The starting design was a 115-residue nanobody that lay against a helix, a loop and a strand near the C-terminal end of its target, a DUF5615 domain-containing protein from Spirosoma. All structures, and the effect of every mutation, were computed rather than measured.

Target sequence: MRLLLDENVPVKLKQDLTGHTVYTVRELRRDGREDEEVLQLLVDFNFDALITCDKNLRFQQNLSRYTTPVVVLDTYTNAYLVLRQTVPNLLSLLQQALPAGATIVKP

Starting nanobody, numbered sequentially rather than by an antibody scheme: EVQLVESGGGLVQTGDSLRLSCAASGSLFNVYYMAWFRQAPGKQRELVARVLKDGRTKYADFAKVRFTISRDTAKQTVYLQMSSLRPEDTAVYYCAVLQNNVLYWGQGTQVTVSS

The nanobody's framework covered the target helix. Its Phe37 and Trp105 rested on target Ser92, its Arg45 and Trp105 hydrogen-bonded to target Asn89, and the backbones of its Arg45 and Leu47 bonded to target Gln95. In the target loop that followed, Gln96 met binder Tyr33, Leu47 and Arg50, while Pro99 met binder Tyr32 and Leu98.

CDR3 ran along the target strand, with binder Asn101 and Leu103 pairing backbone to backbone with target Ile104. The Leu103 side chain also reached Leu93 of the target helix, and binder Glu1 formed a salt bridge with target Lys106. This design was the first template, meaning the best design so far, from which the next candidate was made.

## Candidate 1: Tyr33Arg

Next to the template, the Tyr33Arg variant was predicted to bind the target far worse. The tyrosine, in CDR1, had lain against target Gln96, and with arginine the nanobody could no longer be placed reliably. A flexible, charged chain was probably a poor substitute for a flat ring against the glutamine. The template was kept.

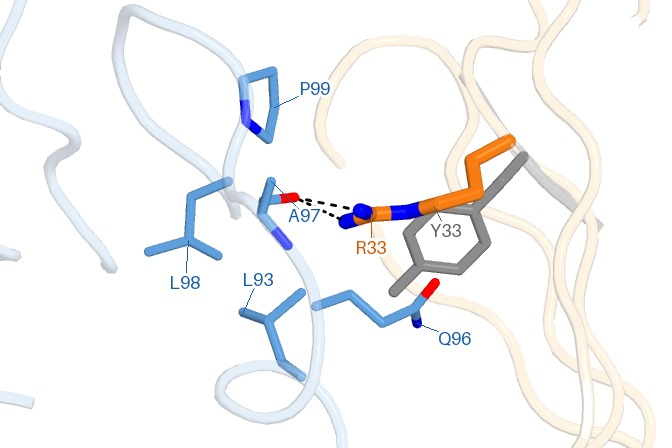
Tyr33Arg near target Leu93, Gln96 and Pro99, with the old side chain in gray, the new one in orange and target residues in blue. Here and below, any dashes link polar atoms that lie close in one sampled model; the text follows the consensus of the predictions, so the two can differ.

## Candidate 2: Tyr32Ile/Tyr33Lys

The Tyr32Ile/Tyr33Lys variant was computed to be a much poorer binder than the template. It removed the two CDR1 rings that had touched target Pro99 and Gln96, respectively, and no dependable binding mode emerged. Lysine repeated the positive charge already tried at position 33, although the paired change left each mutation's share uncertain. Neither was retained.

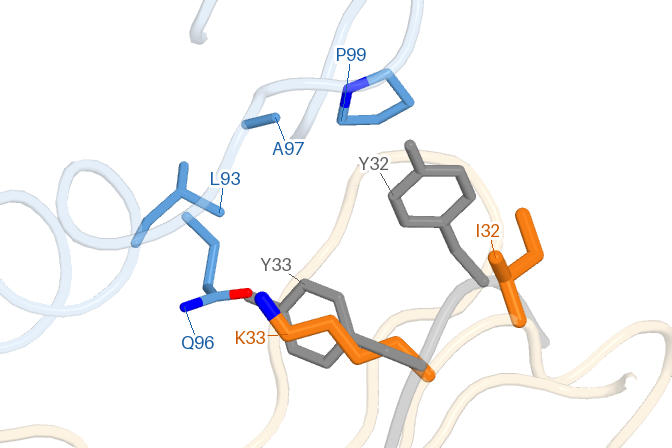
Tyr32Ile/Tyr33Lys laid onto the template's pose, with target Leu93, Gln96, Ala97 and Pro99.

## Candidate 3: Tyr33Ile

With Tyr33Ile, predicted affinity fell steeply, and the template stood. The ring's contact with target Gln96 gave way to an ill-defined complex. Since isoleucine is uncharged and hydrophobic, the result suggested that nonpolar character alone was insufficient here, and that the shape or reach of the ring mattered.

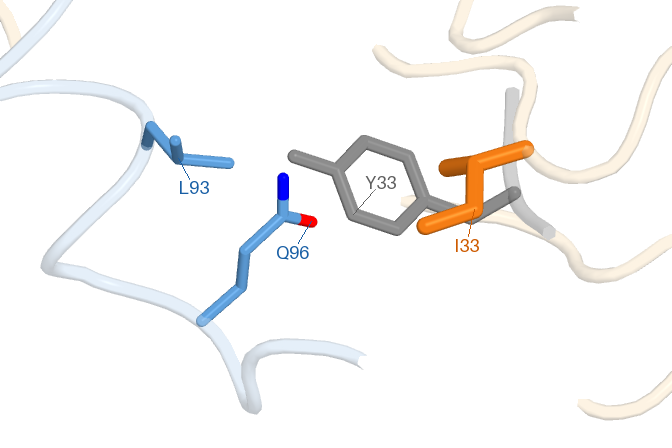
Tyr33Ile beside target Leu93 and Gln96.

## Candidate 4: Val102Met/Leu103Trp

Val102Met/Leu103Trp yielded a binder expected to grip the target less firmly than the template, and it was set aside. In CDR3, Val102 had leaned on target Ile104, while Leu103 had touched target Leu93 and bonded to the Ile104 backbone. With both side chains enlarged, the nanobody's position became uncertain. Crowding may have disturbed the backbone pairing, but neither mutation was tested alone.

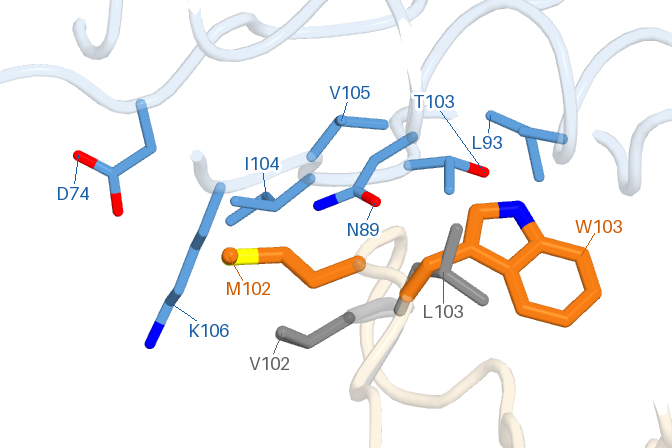
Val102Met/Leu103Trp laid onto the template's pose, among target residues including Asn89, Leu93, Ile104 and Lys106.

## Candidate 5: Tyr33Thr/Lys58Gln

Tyr33Thr/Lys58Gln, applied to the template, gave a far looser predicted binder and was not adopted. Tyr33 had covered target Gln96, whereas Lys58 in CDR2 had only grazed target Gln95 and Gln96. The variant had no well-defined placement. Loss of the ring seemed explanation enough, given the earlier results, though an effect of Lys58Gln could not be excluded.

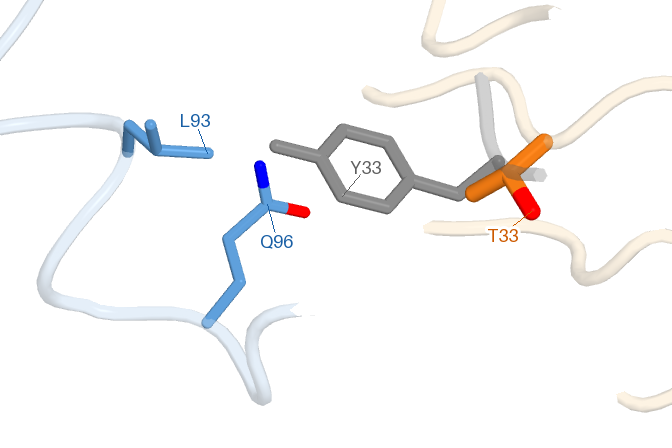
Tyr33Thr with target Leu93 and Gln96.

## Candidate 6: Phe29Ser/Tyr32Thr

Compared with the template, the Phe29Ser/Tyr32Thr variant was predicted to bind better. Both mutations exchanged CDR1 rings for small polar side chains. Position 29 had no persistent contact with the target before or after, and Thr32 did not maintain the tyrosine's contact with target Pro99. Binder Asn101 also stopped resting on target Ala102.

These losses did not explain the gain, but they showed that the ring at position 32 was dispensable in this combination. The double mutant became the template.

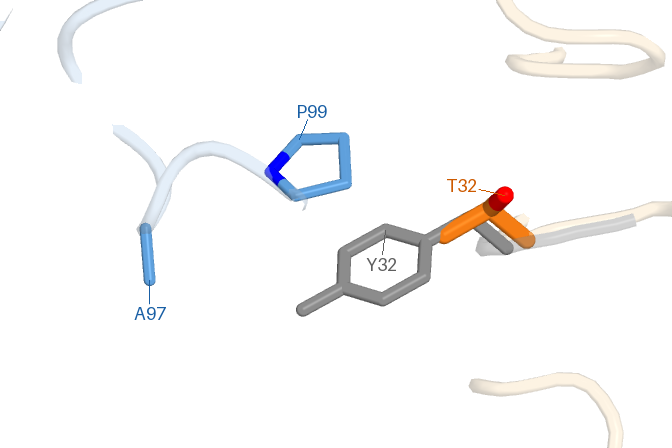
Tyr32Thr near target Ala97 and Pro99.

## Candidate 7: Leu98Arg/Asn101Ser

As modelled, Leu98Arg/Asn101Ser was a far worse binder than the new template. Binder Leu98 had sat against target Pro99, and Asn101 had hydrogen-bonded to the backbones of target Ala102 and Ile104. No convincing complex remained after the two CDR3 changes. Either a charge beside the nonpolar proline or the loss of the asparagine amide could have been responsible, and both mutations were dropped.

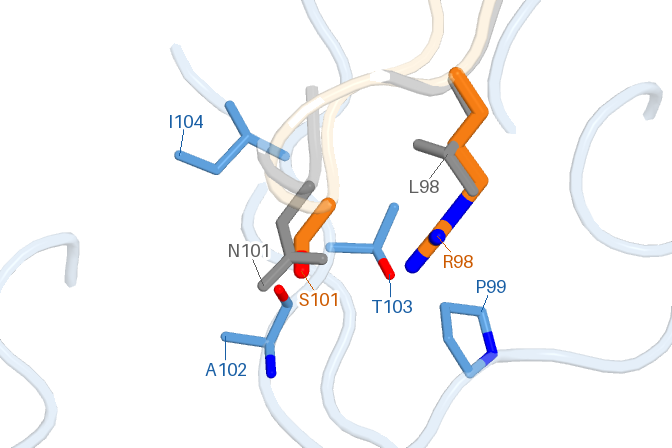
Leu98Arg/Asn101Ser laid onto the template's pose, with target Pro99, Ala102, Thr103 and Ile104.

## Candidate 8: Lys53Arg

For Lys53Arg, predicted affinity was essentially flat. Neither side chain at this CDR2 position made lasting contact with the target, and the exchange preserved the positive charge, so the interface presumably felt little difference. The template kept its lysine.

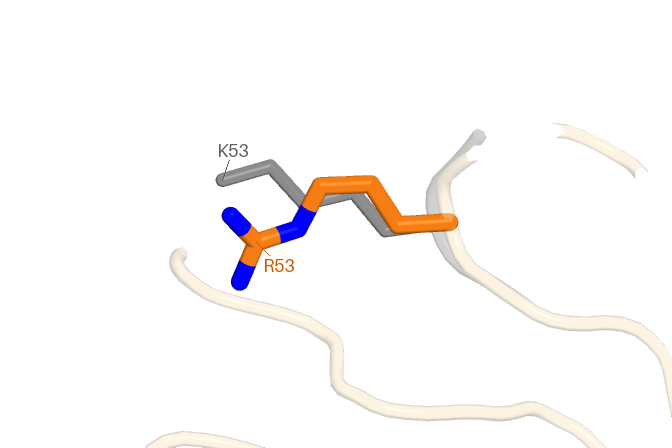
Lys53Arg, with no target residue near enough to be drawn.

## Candidate 9: Arg50His

Arg50His produced a binder computed to hold the target less firmly than the template. The CDR2 arginine had hydrogen-bonded to target Gln96. Histidine bonded instead to target Asp44, with the nanobody sitting in a different pose. The shorter, mostly neutral side chain apparently supported the original arrangement less well, and arginine was retained.

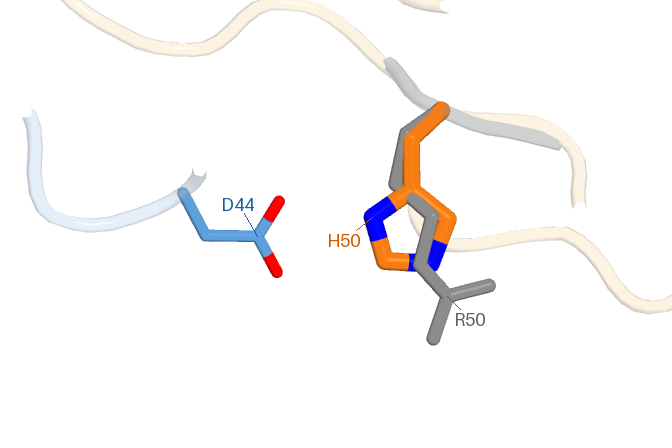
Arg50His and target Asp44, with the template laid onto the new pose.

## Candidate 10: Leu103Glu/Tyr104Ala

Introduced into the template, Leu103Glu/Tyr104Ala greatly loosened predicted binding. Binder Leu103 had engaged both Leu93 and the Ile104 backbone of the target, while binder Tyr104 had merely brushed target Lys106. The variant could not be positioned with confidence and was discarded. The cost of burying a carboxylate against a leucine was a plausible cause, although removing the tyrosine may also have unsettled CDR3.

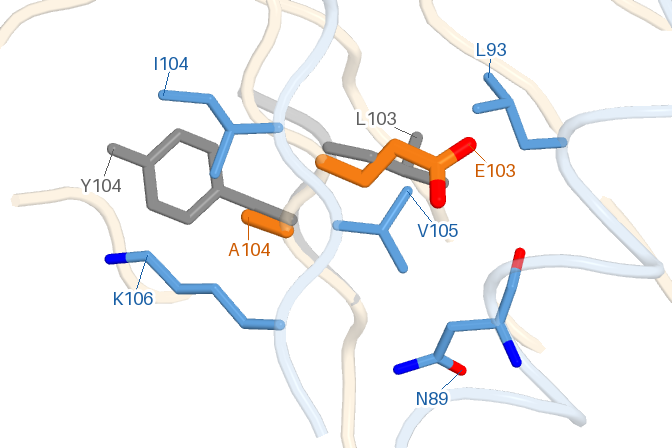
Leu103Glu/Tyr104Ala laid onto the template's pose, near target Asn89, Leu93, Ile104 and Lys106.

## Candidate 11: Lys58Gln/Asn101Gly

Beside the template, the Lys58Gln/Asn101Gly variant was expected to bind far worse, and it went no further. Lys58 had made only glancing contact with target Gln95 and Gln96, but Asn101 had tied CDR3 to target Ala102 and Ile104. The mutant's binding mode was unresolved. Glycine lacks a side chain and makes the backbone more flexible, which might have weakened the strand pairing. However, Lys58Gln had now appeared in two unfavorable pairs and could not be assumed harmless.

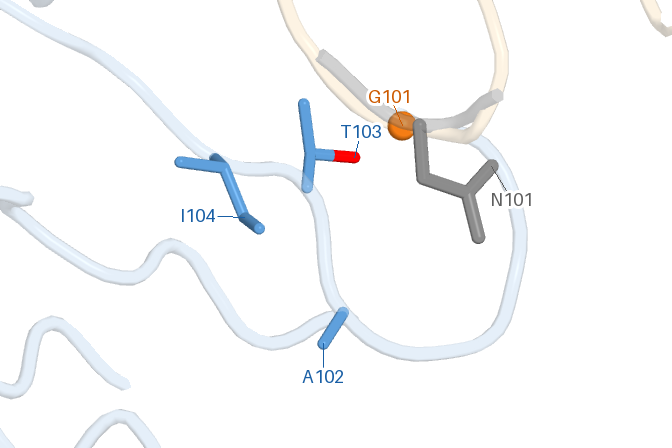
Asn101Gly laid onto the template's pose, with target Ala102, Thr103 and Ile104.

## Candidate 12: Leu103Met

The Leu103Met variant was predicted to be about as good a binder as the template. Methionine preserved the backbone hydrogen bond with target Ile104 but lost the contact with target Leu93, while binder Asn101 settled back against target Ala102. A flexible, nonpolar chain of roughly leucine's size thus seemed acceptable. With no clear gain, leucine stayed.

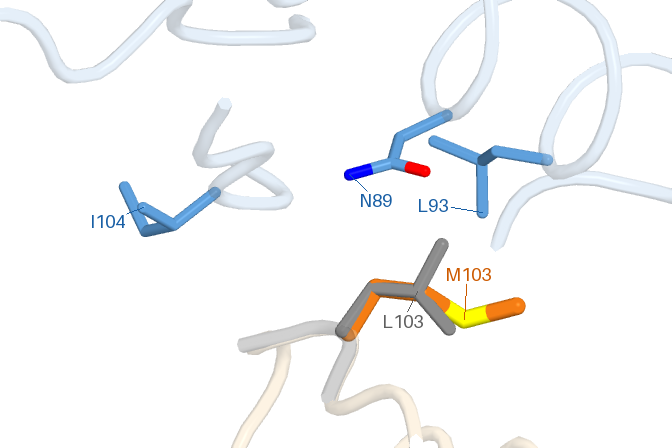
Leu103Met with target Asn89, Leu93 and Ile104.

## Candidate 13: Tyr33Phe

With Tyr33Phe, predicted affinity rose. Phenylalanine kept the ring against target Gln96 and also reached target Leu93. Removing the hydroxyl probably let the ring fit more closely against this nonpolar part of the helix.

The surrounding contacts shifted too. Binder Thr32 now touched target Pro99, Leu47 moved its packing from target Gln96 to Gln95, and Lys58 gained a hydrogen bond to the Gln95 backbone. Hydrogen bonds from binder Asn101 to target Ala102 and from binder Trp105 to target Asn89 were lost. This candidate became the template.

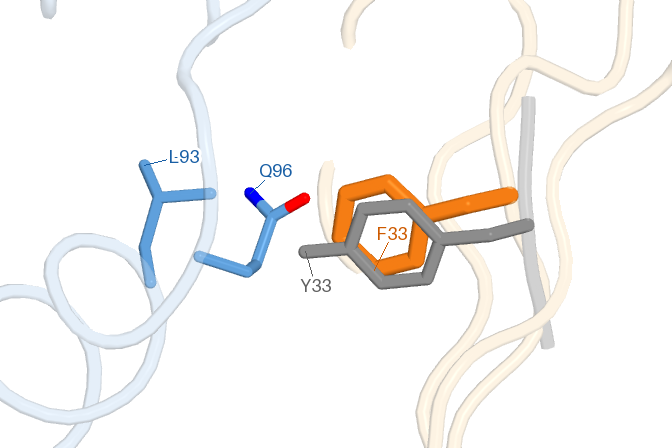
Tyr33Phe beside target Leu93 and Gln96.

## Candidate 14: Arg50His

Arg50His, now made alongside Phe33, yielded a binder modelled to grip far less firmly than the template. Arginine had lain against target Gln96, and histidine hydrogen-bonded to it instead. Binder Trp105 recovered its bond to target Asn89, while Lys58 lost its bond to the backbone of target Gln95. New hydrogen bonds were therefore no guarantee of improvement. Arginine's length or charge appeared to matter in both backgrounds, and it was kept.

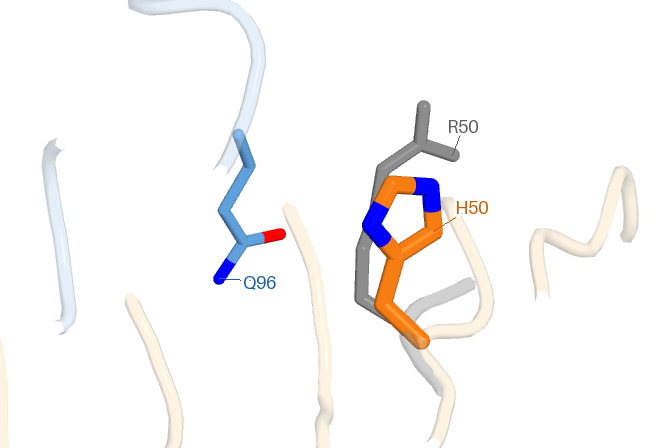
Arg50His beside target Gln96.

## Candidate 15: Phe33Glu/Val102Ile

Applied to the template, Phe33Glu/Val102Ile gave a much looser binder by prediction and was rejected. Phe33 had spanned target Leu93 and Gln96, and Val102 had contacted target Ile104 and Lys106. No trustworthy arrangement replaced these contacts. Trading the ring for a carboxylate was the likelier cause, in keeping with the other nonaromatic residues at position 33, but the effect of the milder Val102Ile remained unknown.

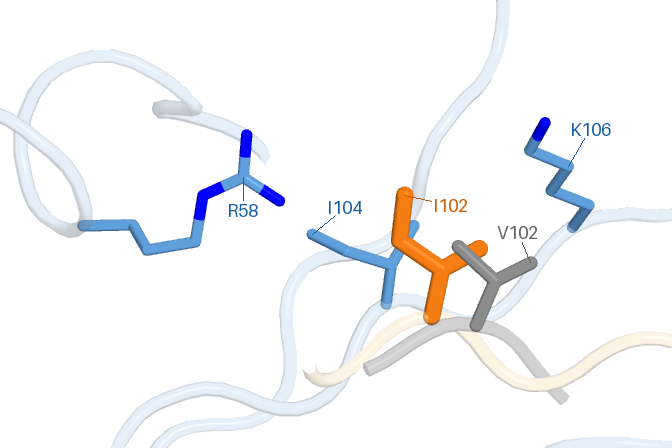
Val102Ile with target Arg58, Ile104 and Lys106.

## Candidate 16: Lys58Tyr/Leu98Met

Relative to the template, the Lys58Tyr/Leu98Met variant was computed to bind far worse. It gave up the amine that had bonded to the backbone of target Gln95, as well as the branched side chain that had fitted against target Pro99 and Thr103. The resulting complex was too uncertain to show which loss mattered more, and the template was unchanged.

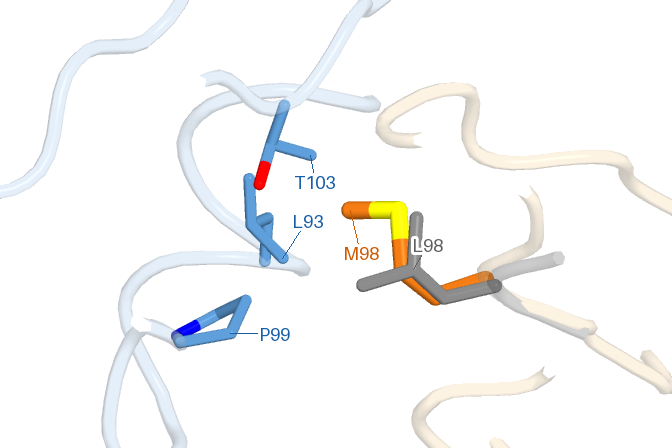
Leu98Met laid onto the template's pose, with target Leu93, Pro99 and Thr103.

## Candidate 17: Leu103Tyr

For Leu103Tyr, predicted affinity was sharply down. Leucine had rested on target Leu93 while its backbone paired with target Ile104, whereas tyrosine left the nanobody without a reliable placement. Together with the tolerance of methionine and the poorer result of the tryptophan-containing pair, this suggested that the space between helix and strand did not suit a large ring. Leucine was retained.

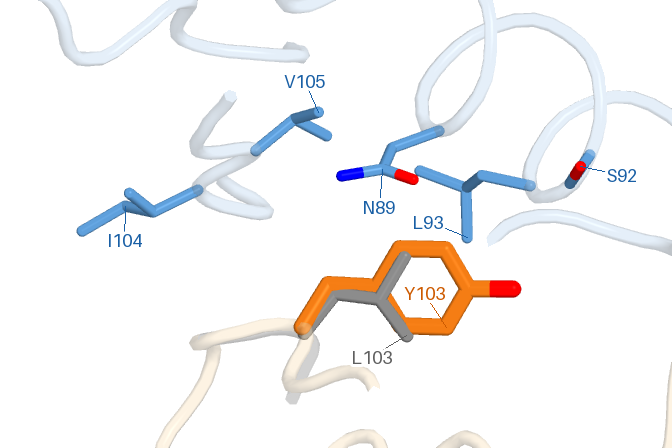
Leu103Tyr among target Asn89, Ser92, Leu93, Ile104 and Val105.

## The resulting design

The best design was candidate 13, which carried Phe29Ser/Tyr32Thr/Tyr33Phe, all in CDR1. It was predicted to bind far better than the starting nanobody, and its interface was modelled with confidence.

Final sequence: EVQLVESGGGLVQTGDSLRLSCAASGSLSNVTFMAWFRQAPGKQRELVARVLKDGRTKYADFAKVRFTISRDTAKQTVYLQMSSLRPEDTAVYYCAVLQNNVLYWGQGTQVTVSS

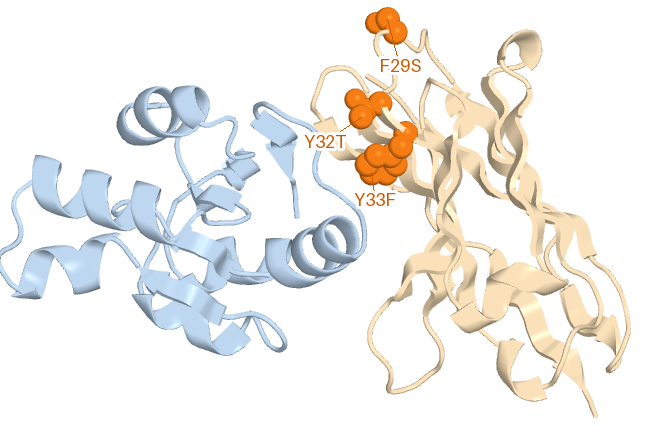
The whole final complex, with the target in pale blue, the binder in pale orange and side chains that differ from the start as orange spheres.

## What the target favored

The predictions favored an aromatic ring at binder position 33, preferably phenylalanine, against target Leu93 and Gln96. At position 103 they favored a medium-sized nonpolar side chain, leucine or methionine, with the backbones of residues 101 and 103 paired to target Ile104. At position 50, beside target Gln96, they preferred arginine to histidine. Small polar residues at positions 29 and 32 were favorable as a pair, for reasons the contacts did not reveal.

Binder Lys58, Leu98, Asn101 and Val102 were best left alone, although each was changed only in double mutants. Framework residues Phe37, Arg45, Leu47 and Trp105 covered Asn89, Ser92 and Gln95 of the target helix and were never varied. The changes to avoid, by these predictions, were charged or other nonaromatic residues at position 33, large rings at position 103, and, less certainly, a charge at position 98 or 103, where the binder met the target's nonpolar Pro99 and Leu93.